# Antibody Fv variants against a Streptomyces ANTAR domain-containing protein

Target, an ANTAR domain-containing protein from Streptomyces: MQSPAPRSRFTELSTATVHPGLAEAEHSRLSHVLAARSTLRMAEGALMVLGPMPLDDAARCLVGLSRMLTMHAHVVAEHVLDLVQGKPVPAHVGDALQAVLSQYRT

Starting Fv, numbered sequentially along its heavy (H:) and light (L:) chains: VH: EVQLVQSGAEVKKPGESLKISCKGSGYTFTDYPIGWVRQMPGKGLEWMGIINPEYDATRYSPSFQGQVTISADKSISTAYLQWSSLKASDTAMYYCARPGQEGGALQALDYWGQGTLVTVSS VL: QSVLTQPPSVSGAPGQRVTISCTGSSSNIGAGLSVHWYQQLPGTAPKLLIYGNNKRPSGVPDRFSGSKSGTSASLAITGLQSEDEADYYCQSVDIILPIAVFGGGTKLTVL

Computed backbone of the complex, before any changes:
């Protein structure tokens, strides 16, 4: 089997997203998994800027928010990304994020 | 209009299993987590853990991790607290409660169930 | 041991003002996390009395008020009435745990 599918300019182990012209079953499922991991990484990057904070702290921050809000980490990540894009987030999510960010000032 | 209605009082012997329930009504059940609070006779409130029924995500206080199971059945808007083997020290009042989601209300328990008294004795 | 420390009891005469303290740490109240207060009348479930440090839910009289400073919070009850005799609990979230934590409770006696 040839490893590089067409369109797979992101086939490196990191963050590659496999899109269009997909055979339904396998590529759709794989794309959703890769998109979720990419969302987590982007939210970590956003938190690194927002703190500011180191990458390890950003990862712990997402875990802490996930626990504090009783949400999966990727759902929290979506909210963080909504916030930095100026989209609305639930009020309790904003409260939790502000409290956690205040702990990571450099 | 928002109500949390808990199952009735239980009298059990050590070693028996038990599952108590908390049914939410008057709101969209999956929009809010449900927390469980223990109050031992003559003592204060202790946070046990919480479930978000939207994601089936659970979180336990450290002293309750591995001691109880919190679960939910969103098809009937019901959360559960469960023991596989009760001890006499599990004798307590157990409350379910719903955290608010308004600004400033992070984990504020704005609605409470009536409580379920569990008595464990030989 | 409670993460949040409250006096075990306080008392006051009718019409007086009493305060109940709630002392936390830099990982909860000191981290900017809100303090909530609950009233538990004898034989009943707790009821949310104050949320977000100083906000009253609908139906709570304005003689109940809350405040927060540093790592501590305070519940004030003015115009004390016999029906205020209850247990009072503070609550916050601890960033290290991270789950809700309660104070040990304060029994208010009306003399």

All structures and binding changes are computational predictions, untested by experiment.

## H:Ala57 to Leu and L:Pro98 to Ala

With these edits in CDR-H2 and CDR-L3, predicted affinity rises sharply. H:Ala57 only grazes target Thr70 and His72, whereas leucine packs against both and Met71. L:Ala98 keeps proline's contact with target Arg67. The larger hydrophobic side chain plausibly drives the gain, although neither edit is tested alone. This mutant becomes the template, the basis for subsequent edits.

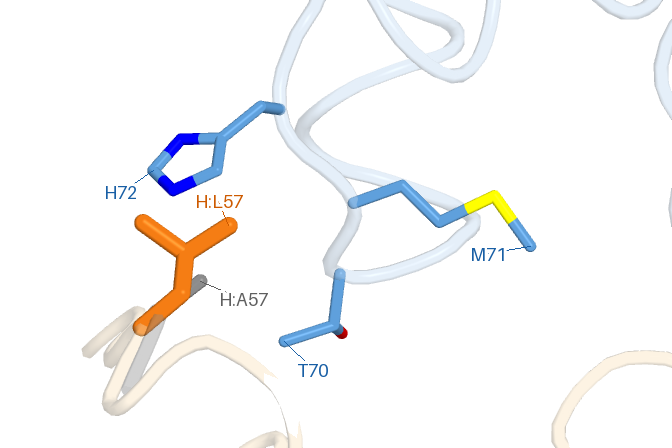
H:Ala57 to Leu, with the old side chain gray, the new one orange, and target Thr70, Met71 and His72 blue. In every panel, a dashed line is a polar contact in that particular model; the discussion ignores those that don't recur across predictions.

## H:Ala105 to Pro and L:Leu97 to Ile

This pair, in CDR-H3 and CDR-L3, is predicted to be deleterious. Neither position makes much contact before or after. However, H:Gly104 loses its backbone hydrogen bond to target Asp95, and CDR-H3 packing against target His92 and Ala96 lapses, suggesting that proline constrains the loop unfavorably.

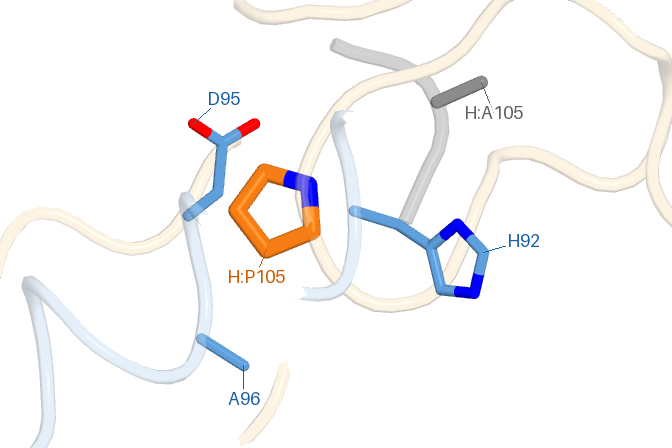
H:Ala105 to Pro near target His92, Asp95 and Ala96, with the template overlaid on the new pose.

## H:Leu57 to Ser, H:Gln101 to Glu and L:Leu97 to Asp

The mutant is far less likely to bind, by the model. In the template, H:Leu57 covers target Thr70 to His72 and H:Gln101 meets target His92. Lost leucine packing may contribute, but the mutant cannot be placed reliably enough to tell.

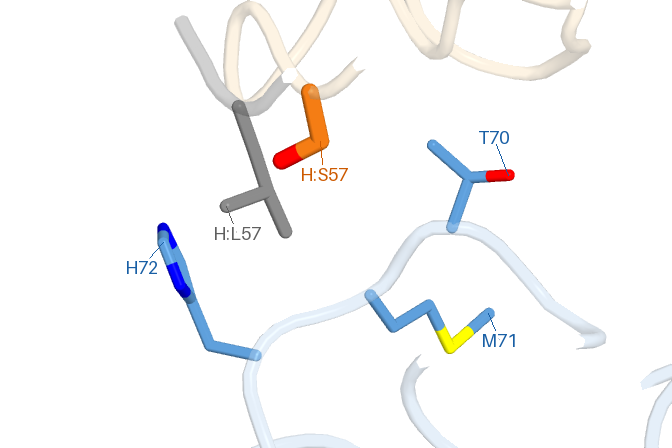
H:Leu57 to Ser, with target Thr70, Met71 and His72.

## H:Ile50 to Thr

Predicted binding is essentially unchanged by this CDR-H2 edit. Threonine rests against target Thr70, which isoleucine only brushes, but the closer contact brings no evident advantage. The template keeps isoleucine.

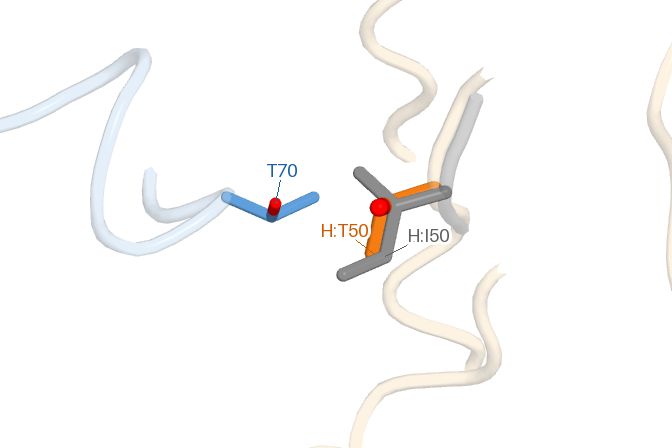
H:Ile50 to Thr beside target Thr70.

## L:Leu97 to Glu

This CDR-L3 edit is predicted to be beneficial and enters the template. Neither side chain contacts the target steadily, so the effect appears indirect. H:Arg59 gains a hydrogen bond to the backbone of target Arg67, while L:Ile95 and L:Ala98 add packing against target Gln103 and Met68, respectively.

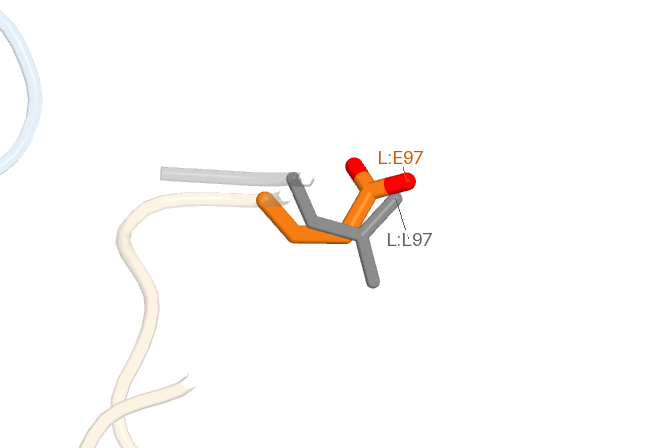
L:Leu97 to Glu, with no target residue near enough to draw.

## H:Gly100 to Ser

Serine at this CDR-H3 position is predicted to be roughly neutral. Like glycine, it makes no persistent target contact, and it is not carried forward.

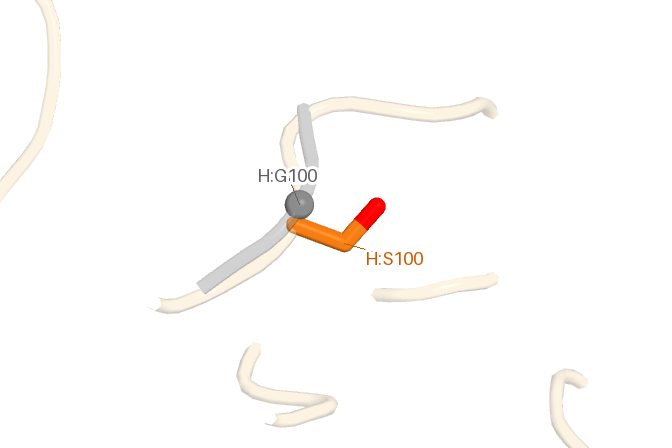
H:Gly100 to Ser, with no target residue within drawing range.

## H:Arg59 to Leu

Predicted affinity falls steeply with this CDR-H2 edit. Leucine packs against target Arg67 and Thr70, but its side chain cannot hydrogen-bond to the Arg67 backbone. CDR-H3 also loses hydrogen bonds to target Asp95 and Met68, so the long, charged arginine may help position the wider interface.

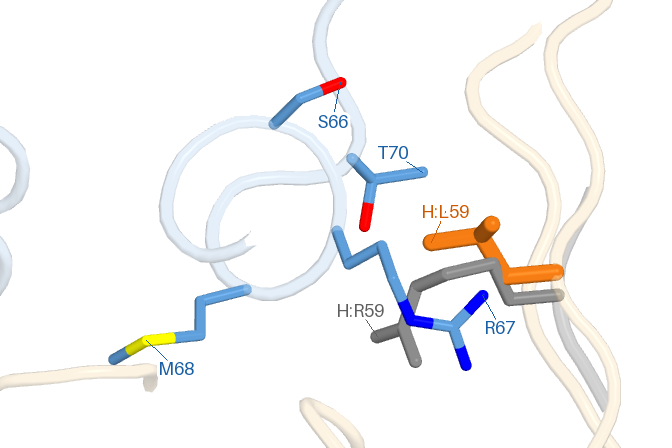
H:Arg59 to Leu, with target Ser66, Arg67, Met68 and Thr70.

## H:Tyr55 to Gln, L:Leu33 to Val and L:Ile95 to His

This mutant is expected to be a much weaker binder. H:Gln55 gives up target Val75 but gains Met71 packing and a hydrogen bond to the His72 backbone. In CDR-L1, the shorter valine scarcely reaches target Ala99, and in CDR-L3, histidine loses target Val100. Poorer hydrophobic coverage of that helix is a possible cause.

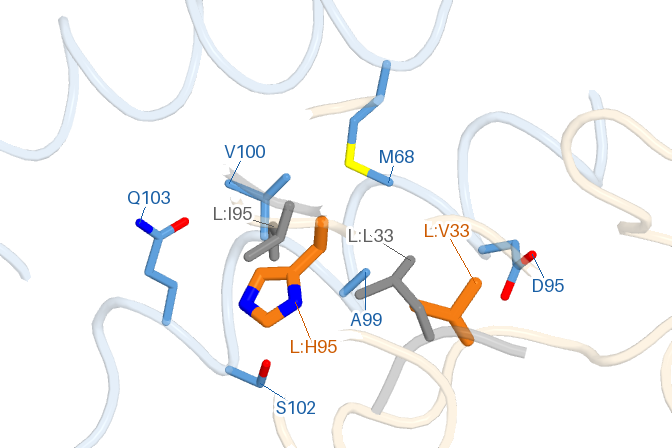
L:Ile95 to His and L:Leu33 to Val near target Met68, Ala99, Val100 and Gln103.

## H:Ile50 to Asn, H:Leu106 to Tyr and L:Val93 to Gly

Predicted binding is greatly reduced. H:Asn50 gains a hydrogen bond to target Thr70, but H:Tyr106 lies against target His92 instead of Met68 and Ala96, and L:Gly93 loses valine's slight contact with Met68. The pose shifts, perhaps because the aromatic ring fits poorly in leucine's place.

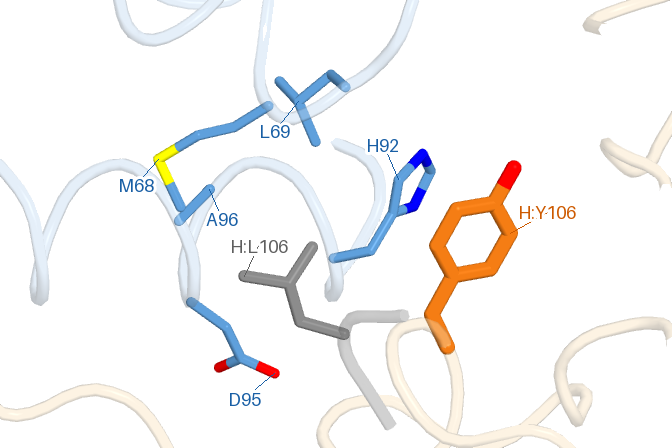
H:Leu106 to Tyr near target Met68, His92, Asp95 and Ala96.

## H:Gln101 to Leu

On its own, this CDR-H3 edit lowers predicted affinity. Both side chains pack against target His92, so the contacts leave the result unexplained. A polar amide may simply suit the histidine's surroundings better than a hydrocarbon does.

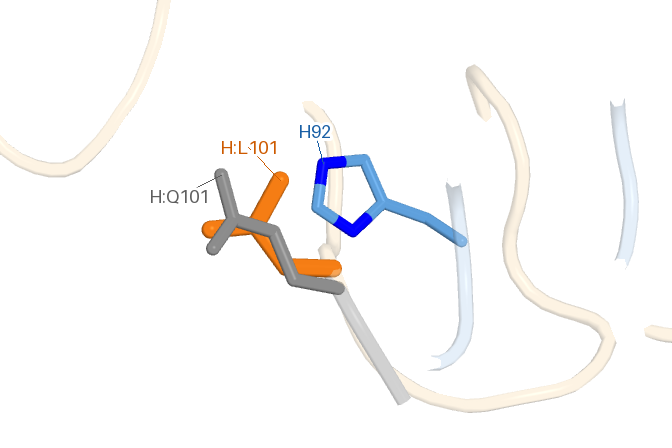
H:Gln101 to Leu beside target His92.

## H:Arg59 to His and H:Gly104 to Val

The model rates this mutant less likely to bind. Histidine still touches target Arg67 but loses the hydrogen bond to its backbone. H:Val104 only skims target His92 and lacks glycine's backbone bond to Asp95, possibly because a branched residue disfavors the required loop shape.

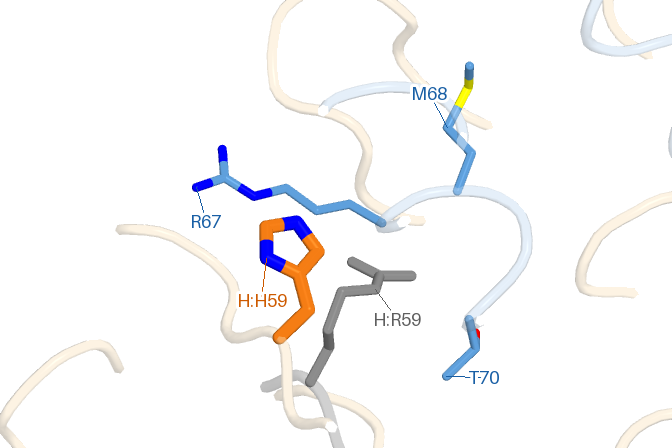
H:Arg59 to His, with target Arg67, Met68 and Thr70.

## H:Tyr55 to Glu, H:Gly104 to Gln and H:Leu106 to Ile

Together, these edits are predicted to be strongly deleterious. Glutamate hydrogen-bonds to target His72 and packs against Met71, leaving Val75. Replacing H:Gly104 again removes the bond to target Asp95, and isoleucine trades target Met68 for His92. The CDR-H3 losses may outweigh the new bonds.

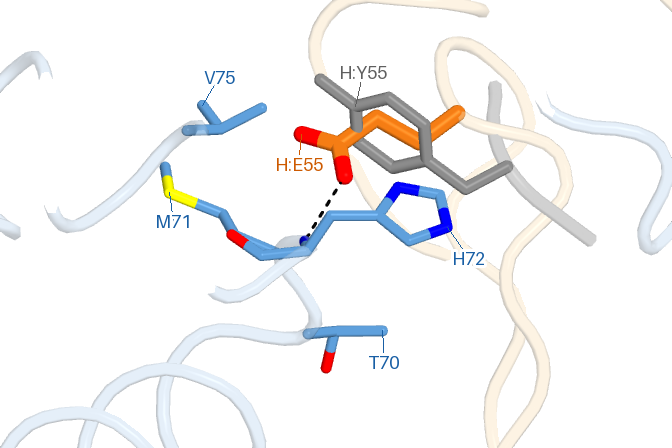
H:Tyr55 to Glu, with target Thr70, Met71, His72 and Val75.

## H:Tyr55 to Arg, H:Gln101 to Leu and H:Ala105 to Lys

A much weaker binder is expected from this combination. It removes the tyrosine lying against target His72 and Val75, adds two positive charges, and includes H:Leu101, already unfavorable alone. No dependable pose emerges, so the new contacts are unknown.

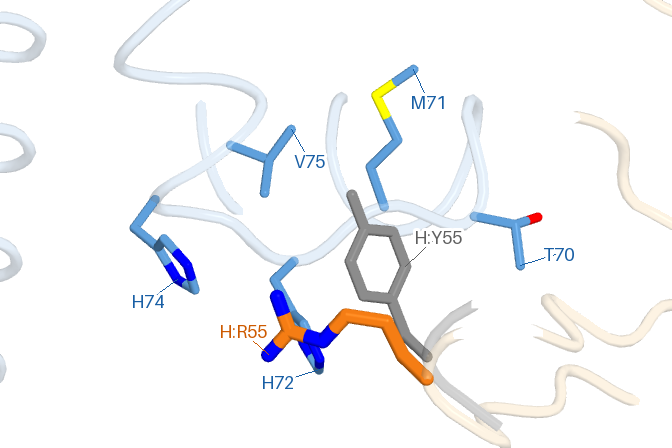
H:Tyr55 to Arg overlaid on the template's pose, near target Thr70, Met71, His72, His74 and Val75.

## H:Tyr55 to Lys, H:Leu106 to Arg and L:Leu33 to Asp

Predicted affinity drops far below the template's. The Fv adopts a different pose, with H:Lys55 at target Arg41, H:Arg106 against target Leu50 and Gly51 near the like-charged Arg105, and L:Asp33 without steady contact. The charges probably suit the original, largely nonpolar partners poorly, among them target Met68, Val75, Ala96 and Ala99.

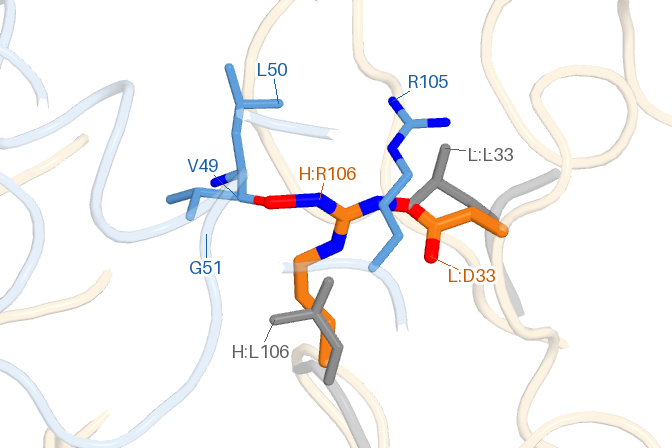
H:Leu106 to Arg and L:Leu33 to Asp, with target Val49, Leu50, Gly51 and Arg105 and the template overlaid on the new pose.

## H:Tyr55 to Ser, H:Gln107 to Gly and L:Ala100 to Gly

Predicted binding is improved, and all three edits are kept. H:Ser55 gives up target Val75 but still packs against His72, bonds to it through its own backbone, and hydrogen-bonds to the Thr70 backbone. Nearby, H:Asn52 gains another bond to target Thr70.

In CDR-H3, H:Gly107 loses glutamine's bond to the target Met68 backbone, while the CDR-L3 position makes no steady contact as either residue. H:Leu106 exchanges target Met68 for Asp95, and H:Arg59 loses its bond to target Arg67. The polar network around the small serine may outweigh these losses, though no mutant separates the edits.

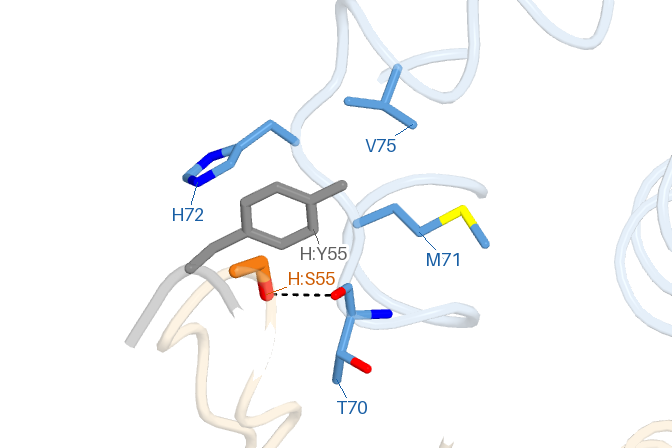
H:Tyr55 to Ser, with target Thr70, Met71, His72 and Val75.

## The final design

The best design carries H:Tyr55 to Ser, H:Ala57 to Leu, H:Gln107 to Gly, L:Leu97 to Glu, L:Pro98 to Ala and L:Ala100 to Gly. Its interface is modelled confidently, and it is expected to be a much stronger binder than the starting Fv.

Final sequence: VH: EVQLVQSGAEVKKPGESLKISCKGSGYTFTDYPIGWVRQMPGKGLEWMGIINPESDLTRYSPSFQGQVTISADKSISTAYLQWSSLKASDTAMYYCARPGQEGGALGALDYWGQGTLVTVSS VL: QSVLTQPPSVSGAPGQRVTISCTGSSSNIGAGLSVHWYQQLPGTAPKLLIYGNNKRPSGVPDRFSGSKSGTSASLAITGLQSEDEADYYCQSVDIIEAIGVFGGGTKLTVL

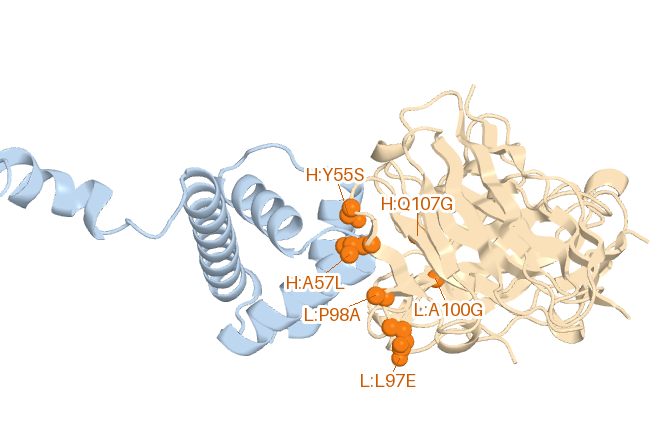
The final complex, with the target pale blue, the binder pale orange, and side chains that differ from the start as orange spheres.

## What the target wants from a binder

At the target loop from Thr70 to His72, the predictions favor compact hydrogen-bonding residues, H:Asn52 and H:Ser55, beside the hydrophobic H:Leu57. Mutants with longer polar or charged replacements for H:Tyr55 all fare poorly, though each carries other edits.

Along the helices, they favor aliphatic side chains: H:Leu106 at target Asp95 and Ala96, L:Leu33 at target Ala99, L:Ile95 across target Met68, Ala99, Val100 and Gln103, and L:Ala98 at target Arg67 and Met68. H:Gly104 supplies a backbone bond to target Asp95 that neither replacement keeps. Single edits support H:Arg59 beside target Arg67, H:Gln101 beside target His92, and L:Glu97 outside direct contact, each over leucine.

The predictions argue against making those three polar positions hydrophobic. More tentatively, since the evidence comes from combined edits, they disfavor proline in place of H:Ala105, added bulk at H:Gly104 or H:Leu106, and charges at the aliphatic contacts.